# Side-chain mutations in an antibody Fv modelled against a bacterial nucleoside phosphorylase

The site on this bacterial pyrimidine/purine nucleoside phosphorylase poses a problem of mixed chemistry. Its strands and loops set charged side chains, mostly acidic, among nonpolar ones, so a binder must cover the surface while accommodating groups that are costly to remove from water. All structures and outcomes here come from structure prediction, and no binding has been measured.

Target sequence: MAFPEKLTSVAIKVAANVYFDGAVVSRSVELPDGAKKTLGFMQRGQYEFNTRQAELMDIVSGSVEVMIPGADGPIRAVGGESFHVPADVEFAITVNEPTDYVCSFLPD

Starting Fv: VH: EVKLVESGGDLVKPGGSLKLSCAASGFIVSKNKMSWVRQTPDKRLEWVATITRDGGETYYPDSVKGRFTISRDNAKNTLYLQIDSLKSEDTAIYFCARLSLLSDRDYWGQGTSVTVSS VL: DIVMTQSPATLSVTPGDRVSLSCRASQTIEKWVHWYQQKSHESPRLLIKFATKLISGIPSRFSGSGSGSDFTLSINSVEPEDVGVYYCQNVYKLSRTFGGGTKLEIK

In silico complex, binder last:
Amino acid sequence: MAFPEKLTSVAIKVAANVYFDGAVVSRSVELPDGAKKTLGFMQRGQYEFNTRQAELMDIVSGSVEVMIPGADGPIRAVGGESFHVPADVEFAITVNEPTDYVCSFLPD
Amino acid sequence: EVKLVESGGDLVKPGGSLKLSCAASGFIVSKNKMSWVRQTPDKRLEWVATITRDGGETYYPDSVKGRFTISRDNAKNTLYLQIDSLKSEDTAIYFCARLSLLSDRDYWGQGTSVTVSS
Amino acid sequence: DIVMTQSPATLSVTPGDRVSLSCRASQTIEKWVHWYQQKSHESPRLLIKFATKLISGIPSRFSGSGSGSDFTLSINSVEPEDVGVYYCQNVYKLSRTFGGGTKLEIK
Repeated sequence: MAFPEKLTSVAIKVAANVYFDGAVVSRSVELPDGAKKTLGFMQRGQYEFNTRQAELMDIVSGSVEVMIPGADGPIRAVGGESFHVPADVEFAITVNEPTDYVCSFLPD
Repeated sequence: EVKLVESGGDLVKPGGSLKLSCAASGFIVSKNKMSWVRQTPDKRLEWVATITRDGGETYYPDSVKGRFTISRDNAKNTLYLQIDSLKSEDTAIYFCARLSLLSDRDYWGQGTSVTVSS
Repeated sequence: DIVMTQSPATLSVTPGDRVSLSCRASQTIEKWVHWYQQKSHESPRLLIKFATKLISGIPSRFSGSGSGSDFTLSINSVEPEDVGVYYCQNVYKLSRTFGGGTKLEIK
């Protein structure tokens, strides 16, 4: 299991993060140790994102194909799989079906 | 129908400043990564600025970093380029463009002419 | 900045020729390069994405190859309509620099 079924004792930012006219929506959470994550949902589509920090993307359910600088070709991920995105890049993601994910922001 | 119209190009002296505008219709500027690309008199294409859709981040090549500032006004569906401390090598036709990693279709404006001369 | 160097500066050919246009990056950019064609008095037209991916509607005589820092645009049988300037563009990470262009002309 790439992530826990439940997060407990977390602070949840009430306002959602809304991207791409509602096609991508997430909520920010902060764990007791100060770690920050977002719990997100992506509709089928194609999106481009930028990173400031490195990210771990855990796919809860769904299917994606990702093009990331430094990777050897496209990365495919389905529920239960994960991938890393380096800091300070633009990457492209194709969402093949409605996809749930957890994004963890990694320290340098 | 997608249309990008640049304006604000002029003849200026070295050290001067201009603010270029790009008015968009047929698509929403704030929902797209947008770029400025210039074409110099010798027909070279030079990327000069990009502004991301999300996060409002901006990127520039070293040749213009610190002198050029890309911005947008969402209420007016308009992209801007502030160009300061102008040099003769900044003489070019400036295009606004929607360039995408994934989309097969780019949008380009007609360009606005900037001439930097004594 | 990543510098993209194109050669030759001008290429004069006869219709039917097979031609290759070179683009070299100043560092590895993997396959993160696009190719454009600009005909006289027109906007640049996207031909190839990610070194090798031919854009829908572009004639199959165009192809791209290369990885790392050396890239090639090939036209396997040049047609008169192919005259114009060809640019490679680095799209690695956050940099979007263009090469200096190769002018293709018919003898």

Numbering is sequential along each chain. Binder residues are labelled heavy or light, and all others belong to the target. Each mutant is compared with the parent sequence, the best design up to that point.

## 1. Heavy position 101, arginine

The first mutant has arginine in place of heavy Leu101, a CDR-H3 residue that rests against Glu48 and Glu90 and hydrogen-bonds to Glu48 through its backbone. If tested, it should come out far behind the parent sequence, which is retained. The mutant cannot be placed reliably on the target, so its contacts are unknown. Although the neighboring glutamates seem to invite a positive charge, the position may need a compact nonpolar group.

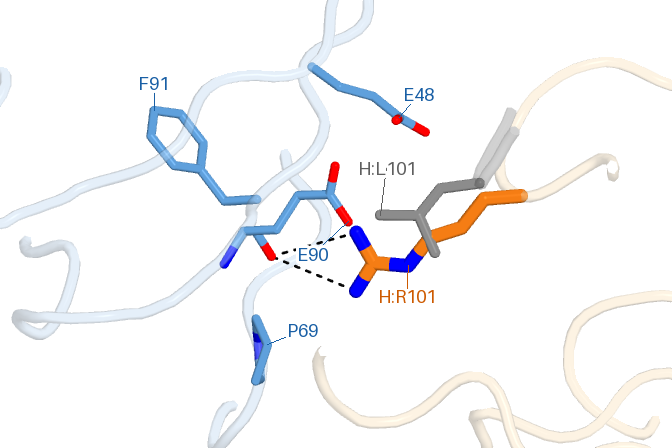
Arginine in place of heavy Leu101 near Glu48, Pro69, Glu90 and Phe91, with the old side chain gray, the new one orange and target residues blue. Each close-up shows one of several predicted models, with close polar atoms joined by dashes; the text goes by what most predictions agree on, which may be fewer bonds.

## 2. Light position 94, glutamate

Glutamate is put in place of light Leu94, which lies in CDR-L3 against Asp88, Val89 and Glu90. If this mutation is made, binding is likely to be much poorer, and it is dropped. No dependable bound arrangement emerges. The mutation probably costs a nonpolar contact with Val89 while pushing a carboxylate between acidic residues.

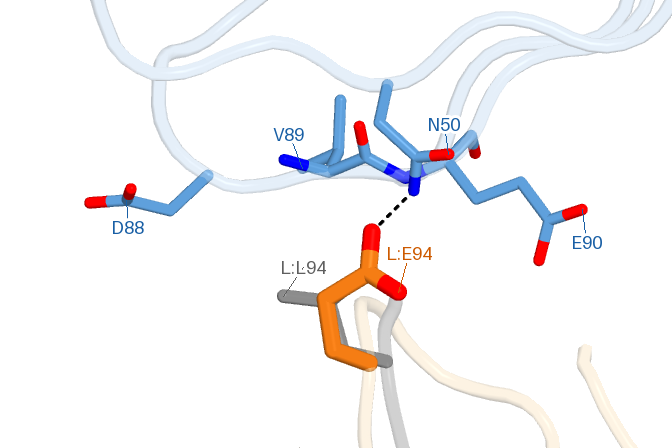
Glutamate in place of light Leu94, shown with Asn50, Asp88, Val89 and Glu90.

## 3. Light position 50, aspartate

This mutant carries aspartate in place of light Phe50, whose ring in CDR-L2 covers Met67. With aspartate, predicted binding weakens sharply, so phenylalanine stays. The position of the mutant on the target is uncertain. Methionine pairs well with aromatic rings, and a short, charged side chain is presumably a poor substitute.

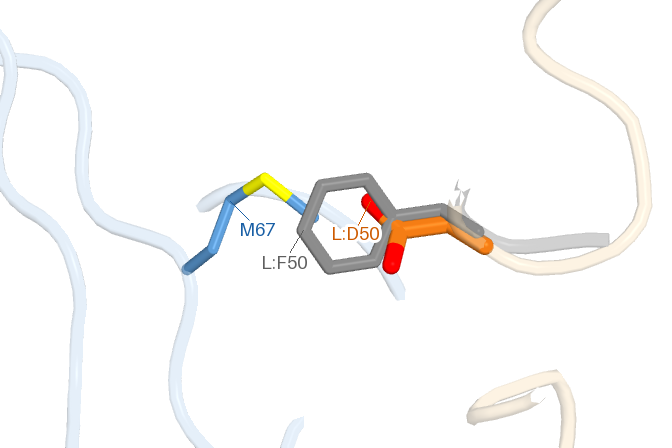
Aspartate in place of light Phe50 near Met67, with the mutant overlaid on the parent's pose.

## 4. Heavy position 57, aspartate

Aspartate goes in place of heavy Glu57, which lies along Arg52 from CDR-H2 and forms a salt bridge with it. The predicted effect on binding is favorable, and this mutant becomes the parent sequence. The shorter side chain keeps the salt bridge but no longer lies along the arginine. These contacts do not explain the gain.

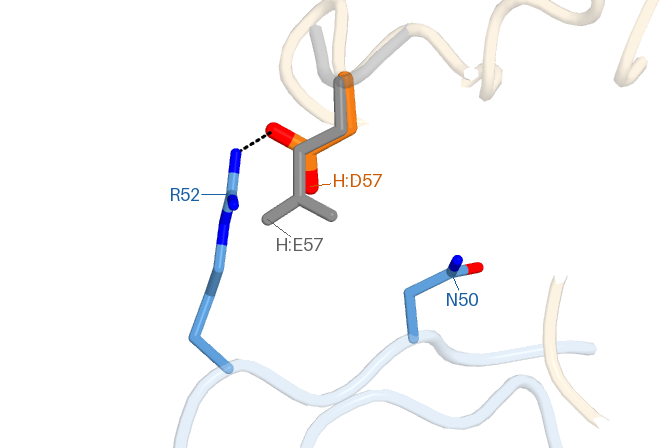
Aspartate in place of heavy Glu57, shown with Asn50 and Arg52.

## 5. Light position 30, glutamine

Glutamine is put in place of light Glu30, a CDR-L1 residue that touches Gly70 and hydrogen-bonds to its backbone. This mutation is expected to leave affinity essentially intact, and it is not adopted. Glutamine keeps both interactions and also bonds to the backbone of Ala71, while heavy Thr52 meets Asn50 and heavy Asp57 settles against Arg52. An amide can bond to backbone as a carboxylate can, so the charge appears dispensable.

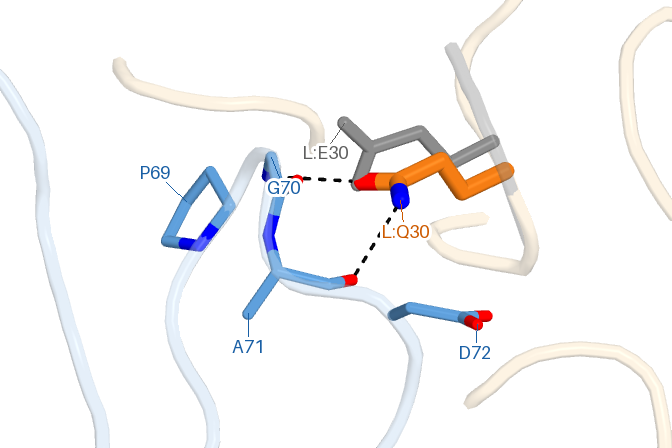
Glutamine in place of light Glu30 beside Pro69, Gly70, Ala71 and Asp72.

## 6. Heavy position 55, leucine

This mutant has leucine in place of heavy Gly55, a CDR-H2 residue without lasting contact with the target. If tested, it should come out ahead of the parent sequence, and it is carried forward. Leucine leans on Arg52 and heavy Thr52 reaches Asn50, although heavy Lys31 loses its salt bridge to Asp21 and heavy Tyr59 its hydrogen bond to Asn50. The gain may reflect added nonpolar bulk at the edge of the interface, or a loop made less flexible by the loss of glycine.

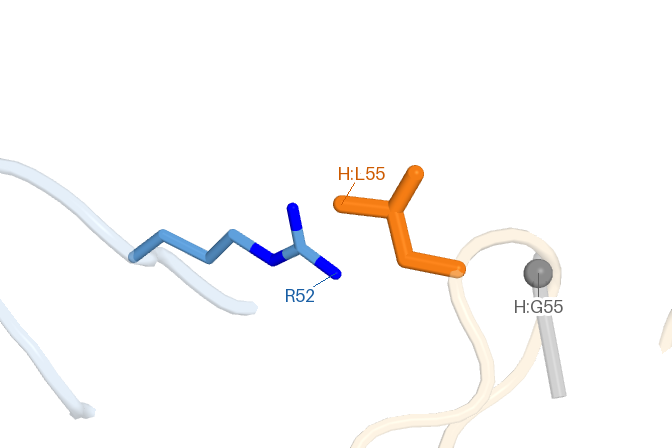
Leucine in place of heavy Gly55, shown with Arg52.

## 7. Heavy position 101, glutamine

Glutamine goes in place of heavy Leu101, which still contacts Glu48 and Glu90 and makes its backbone hydrogen bond to Glu48. If this mutation is made, binding is likely to be far poorer, so leucine is kept. Glutamine reproduces all of those contacts, and they therefore cannot account for the loss. One possibility is that a polar side chain is costly to bury here, which would also fit the arginine mutant.

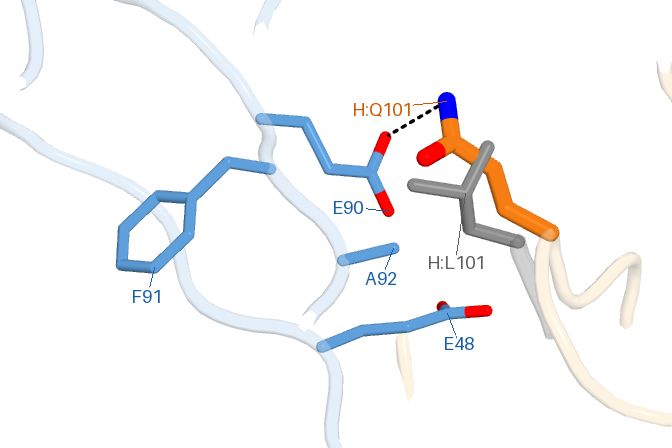
Glutamine in place of heavy Leu101, shown with Glu48, Glu90, Phe91 and Ala92.

## 8. Heavy position 103, glutamine

This mutant carries glutamine in place of heavy Ser103, which sits in CDR-H3 without a consistent target partner. With glutamine, predicted binding holds steady, and the parent sequence is unchanged. The longer side chain only grazes Glu48, so the position probably remains largely exposed to solvent.

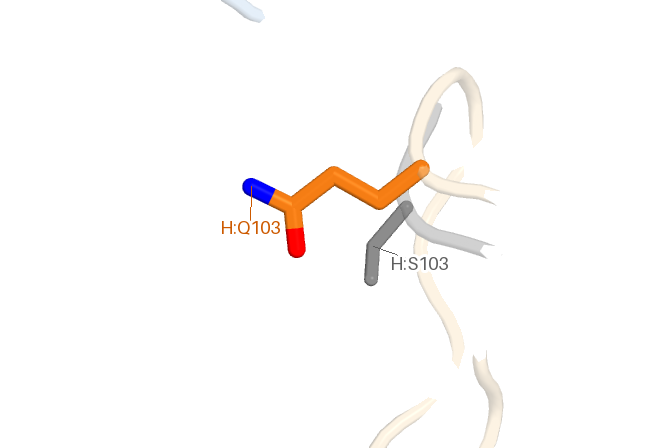
Glutamine in place of heavy Ser103, with no target residue near enough to be drawn.

## 9. Heavy position 57, glutamine

Glutamine is put in place of heavy Asp57, which in the current parent both touches Arg52 and forms a salt bridge with it. No appreciable effect on binding is predicted, and aspartate stays. Glutamine lies against Arg52 without the salt bridge, and heavy Leu55 loses touch with that arginine. The ion pair seems to contribute little, perhaps because water competes for both charges.

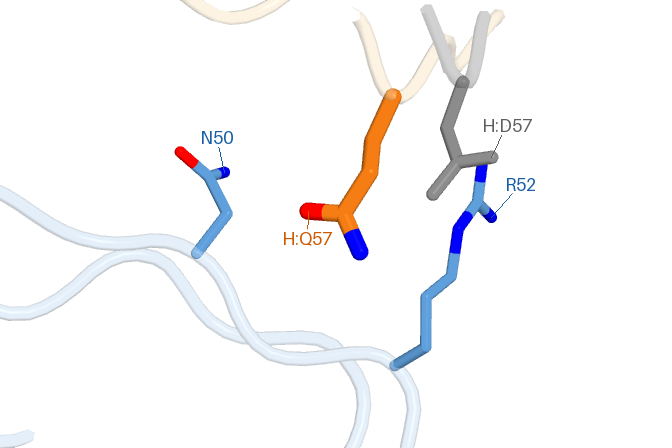
Glutamine in place of heavy Asp57, shown with Asn50 and Arg52.

## 10. Heavy position 55, isoleucine

Isoleucine goes in place of heavy Leu55, which rests on Arg52. The mutation is expected to leave affinity about where it is, and it is not taken up. Isoleucine makes only glancing contact with Arg52. This suggests that the advantage over glycine comes from having a bulky side chain here more than from a close fit to the arginine.

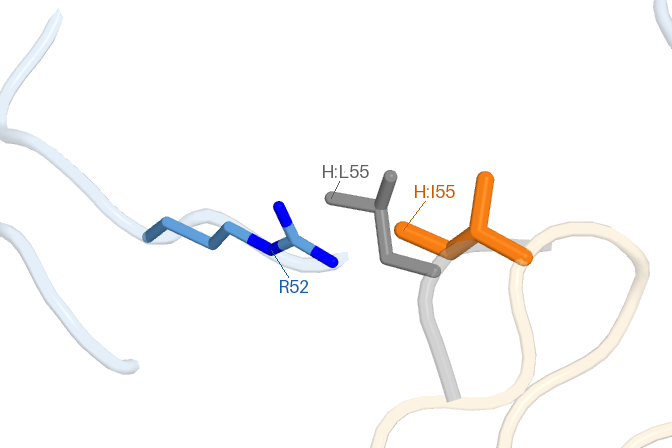
Isoleucine in place of heavy Leu55, shown with Arg52.

## 11. Heavy position 101, asparagine

This mutant has asparagine in place of heavy Leu101, the residue that lies against Glu48 and Glu90 and is backbone-bonded to Glu48. If tested, it should fall far behind the parent sequence, and it is discarded. The hydrogen bond survives, but the close fit against both glutamates is lost. Heavy Lys31 regains its salt bridge to Asp21, and heavy Leu55 shifts from Arg52 to Tyr19. Asparagine is near leucine in size, so together with the arginine and glutamine mutants it points to a need for nonpolar character.

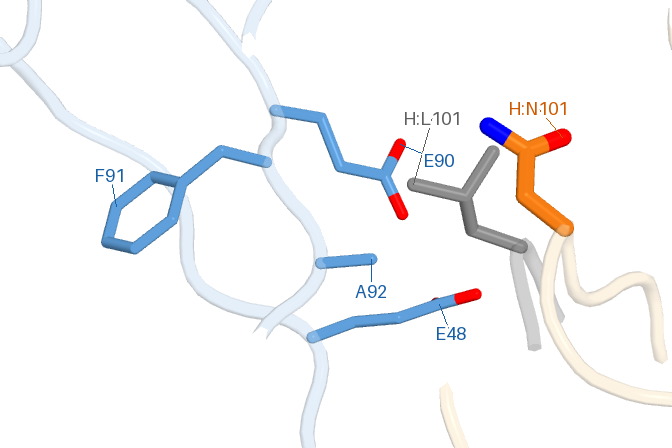
Asparagine in place of heavy Leu101, shown with Glu48, Glu90, Phe91 and Ala92.

## 12. Light position 92, phenylalanine

Phenylalanine is put in place of light Tyr92, whose ring in CDR-L3 sits against Pro69. If this mutation is made, binding is likely to be much better, and the mutant becomes the parent sequence. The ring now covers Gly70 as well as Pro69, plausibly because it can settle against this loop without a hydroxyl to accommodate.

The heavy chain rearranges too, so the gain may not be purely local. Heavy Lys31 forms a salt bridge with Asp21, and heavy Asp54 bonds to the backbone of Phe20. Heavy Thr52 leaves Asn50, while Arg52 loses its contact with heavy Leu55 and its salt bridge with heavy Asp57.

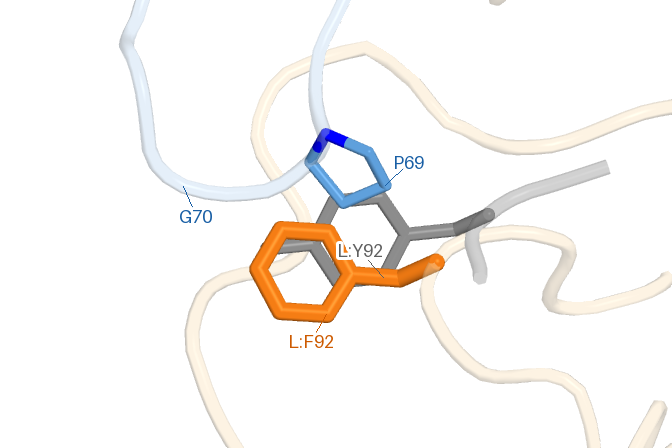
Phenylalanine in place of light Tyr92, shown with Pro69 and Gly70.

## 13. Light position 94, glycine

Glycine goes in place of light Leu94, which now contacts Asn50, Asp88, Val89 and Glu90 and shares a backbone hydrogen bond with Asp88. With glycine, predicted binding weakens greatly, so leucine remains. Only a faint contact with Glu90 is left. CDR-H2 also loses contacts with Asn17, Tyr19 and Arg52, and gains elsewhere, including a salt bridge from heavy Lys33 to Glu48, do not compensate. Since glycine adds no charge, both mutants at this position probably suffer from the missing nonpolar side chain.

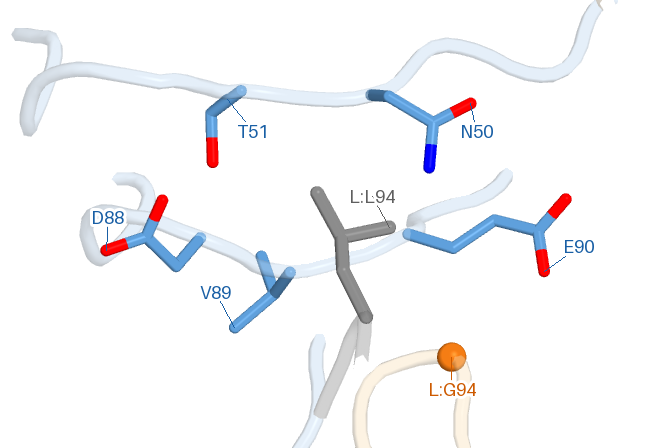
Glycine in place of light Leu94, shown with Asn50, Thr51, Asp88, Val89 and Glu90.

## 14. Heavy position 53, asparagine

This mutant carries asparagine in place of heavy Arg53, which lies against Phe20 from CDR-H2. The predicted effect on binding is unfavorable, and arginine is retained. Asparagine still touches Phe20, and heavy Leu101 regains a backbone hydrogen bond to Glu48, so the contacts offer no clear cause. Arginine's long, positively charged side chain may be better suited to an aromatic ring with Asp21 next door.

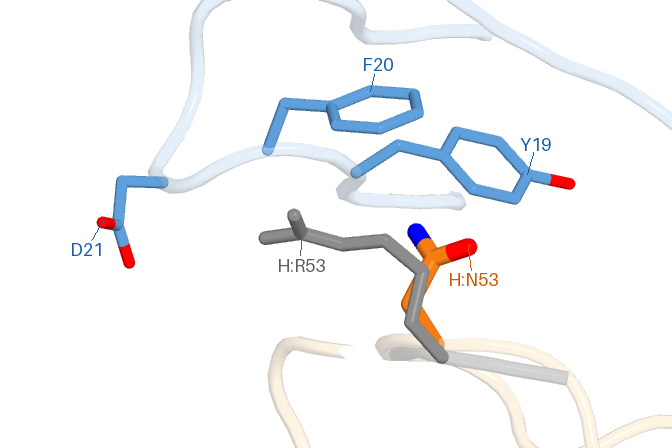
Asparagine in place of heavy Arg53, shown with Tyr19, Phe20 and Asp21.

## 15. Light position 32, threonine

Threonine is put in place of light Trp32, which spans Met67, Ile68 and Pro69 from CDR-L1. This mutation is expected to lower affinity substantially, and it is not kept. Threonine reaches only Pro69. Light Phe50 also comes to touch that proline, but heavy Leu55, heavy Tyr59 and heavy Leu102 lose contact with Asn17, Asn50 and Ala92, respectively. A small side chain apparently cannot replace the broad indole face on this nonpolar stretch.

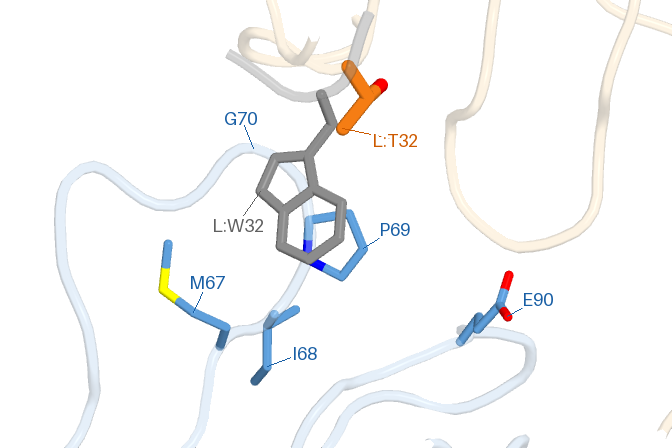
Threonine in place of light Trp32, shown with Met67, Ile68, Pro69, Gly70 and Glu90.

## The resulting design

The best design overall is mutant 12, which combines aspartate in place of heavy Glu57, leucine in place of heavy Gly55 and phenylalanine in place of light Tyr92. It is predicted to bind far better than the starting Fv, and its interface is modelled with confidence.

Final Fv: VH: EVKLVESGGDLVKPGGSLKLSCAASGFIVSKNKMSWVRQTPDKRLEWVATITRDLGDTYYPDSVKGRFTISRDNAKNTLYLQIDSLKSEDTAIYFCARLSLLSDRDYWGQGTSVTVSS VL: DIVMTQSPATLSVTPGDRVSLSCRASQTIEKWVHWYQQKSHESPRLLIKFATKLISGIPSRFSGSGSGSDFTLSINSVEPEDVGVYYCQNVFKLSRTFGGGTKLEIK

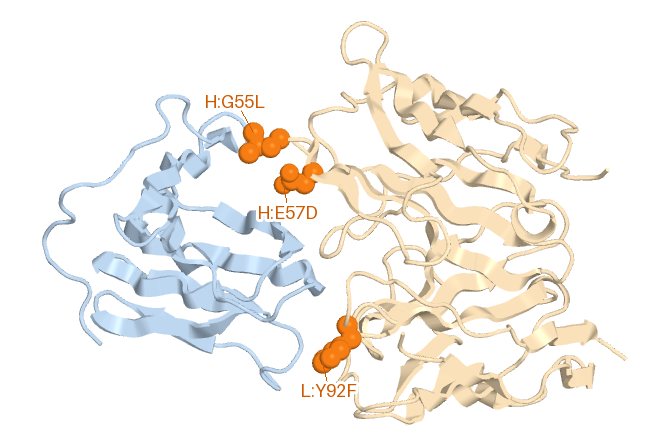
The whole final complex, with the target pale blue, the binder pale orange and side chains that differ from the start as orange spheres.

## What the predictions favor at this site

The predictions favor aromatic cover for the stretch from Met67 to Gly70, supplied by light Trp32, light Phe50 and light Phe92, with phenylalanine preferred to tyrosine at light 92. They also favor leucine at light 94 and heavy 101, even though acidic residues surround both. In the final model, light Leu94 lies along Asp88 to Glu90, and heavy Leu101 meets Glu90 and Phe91.

In CDR-H2, arginine is preferred to asparagine at heavy 53, against Phe20. Heavy 55 suits a bulky aliphatic residue, and its leucine ends up against Asn17 and Tyr19. Aspartate does better than glutamate at heavy 57, but charge appears optional there and at light 30, and heavy 103 accepts serine or glutamine.

The final model also pairs Glu90 with heavy Lys33 and light Arg96, Asp21 with heavy Lys31, and Glu48 with heavy Ser100 and heavy Leu102, although no mutant tests these positions. The changes to avoid are shrinking the aromatic residues at light 32 and light 50, removing the side chain at light 94, and putting polar or charged groups in place of light Leu94 or heavy Leu101, even where the neighboring charges look complementary.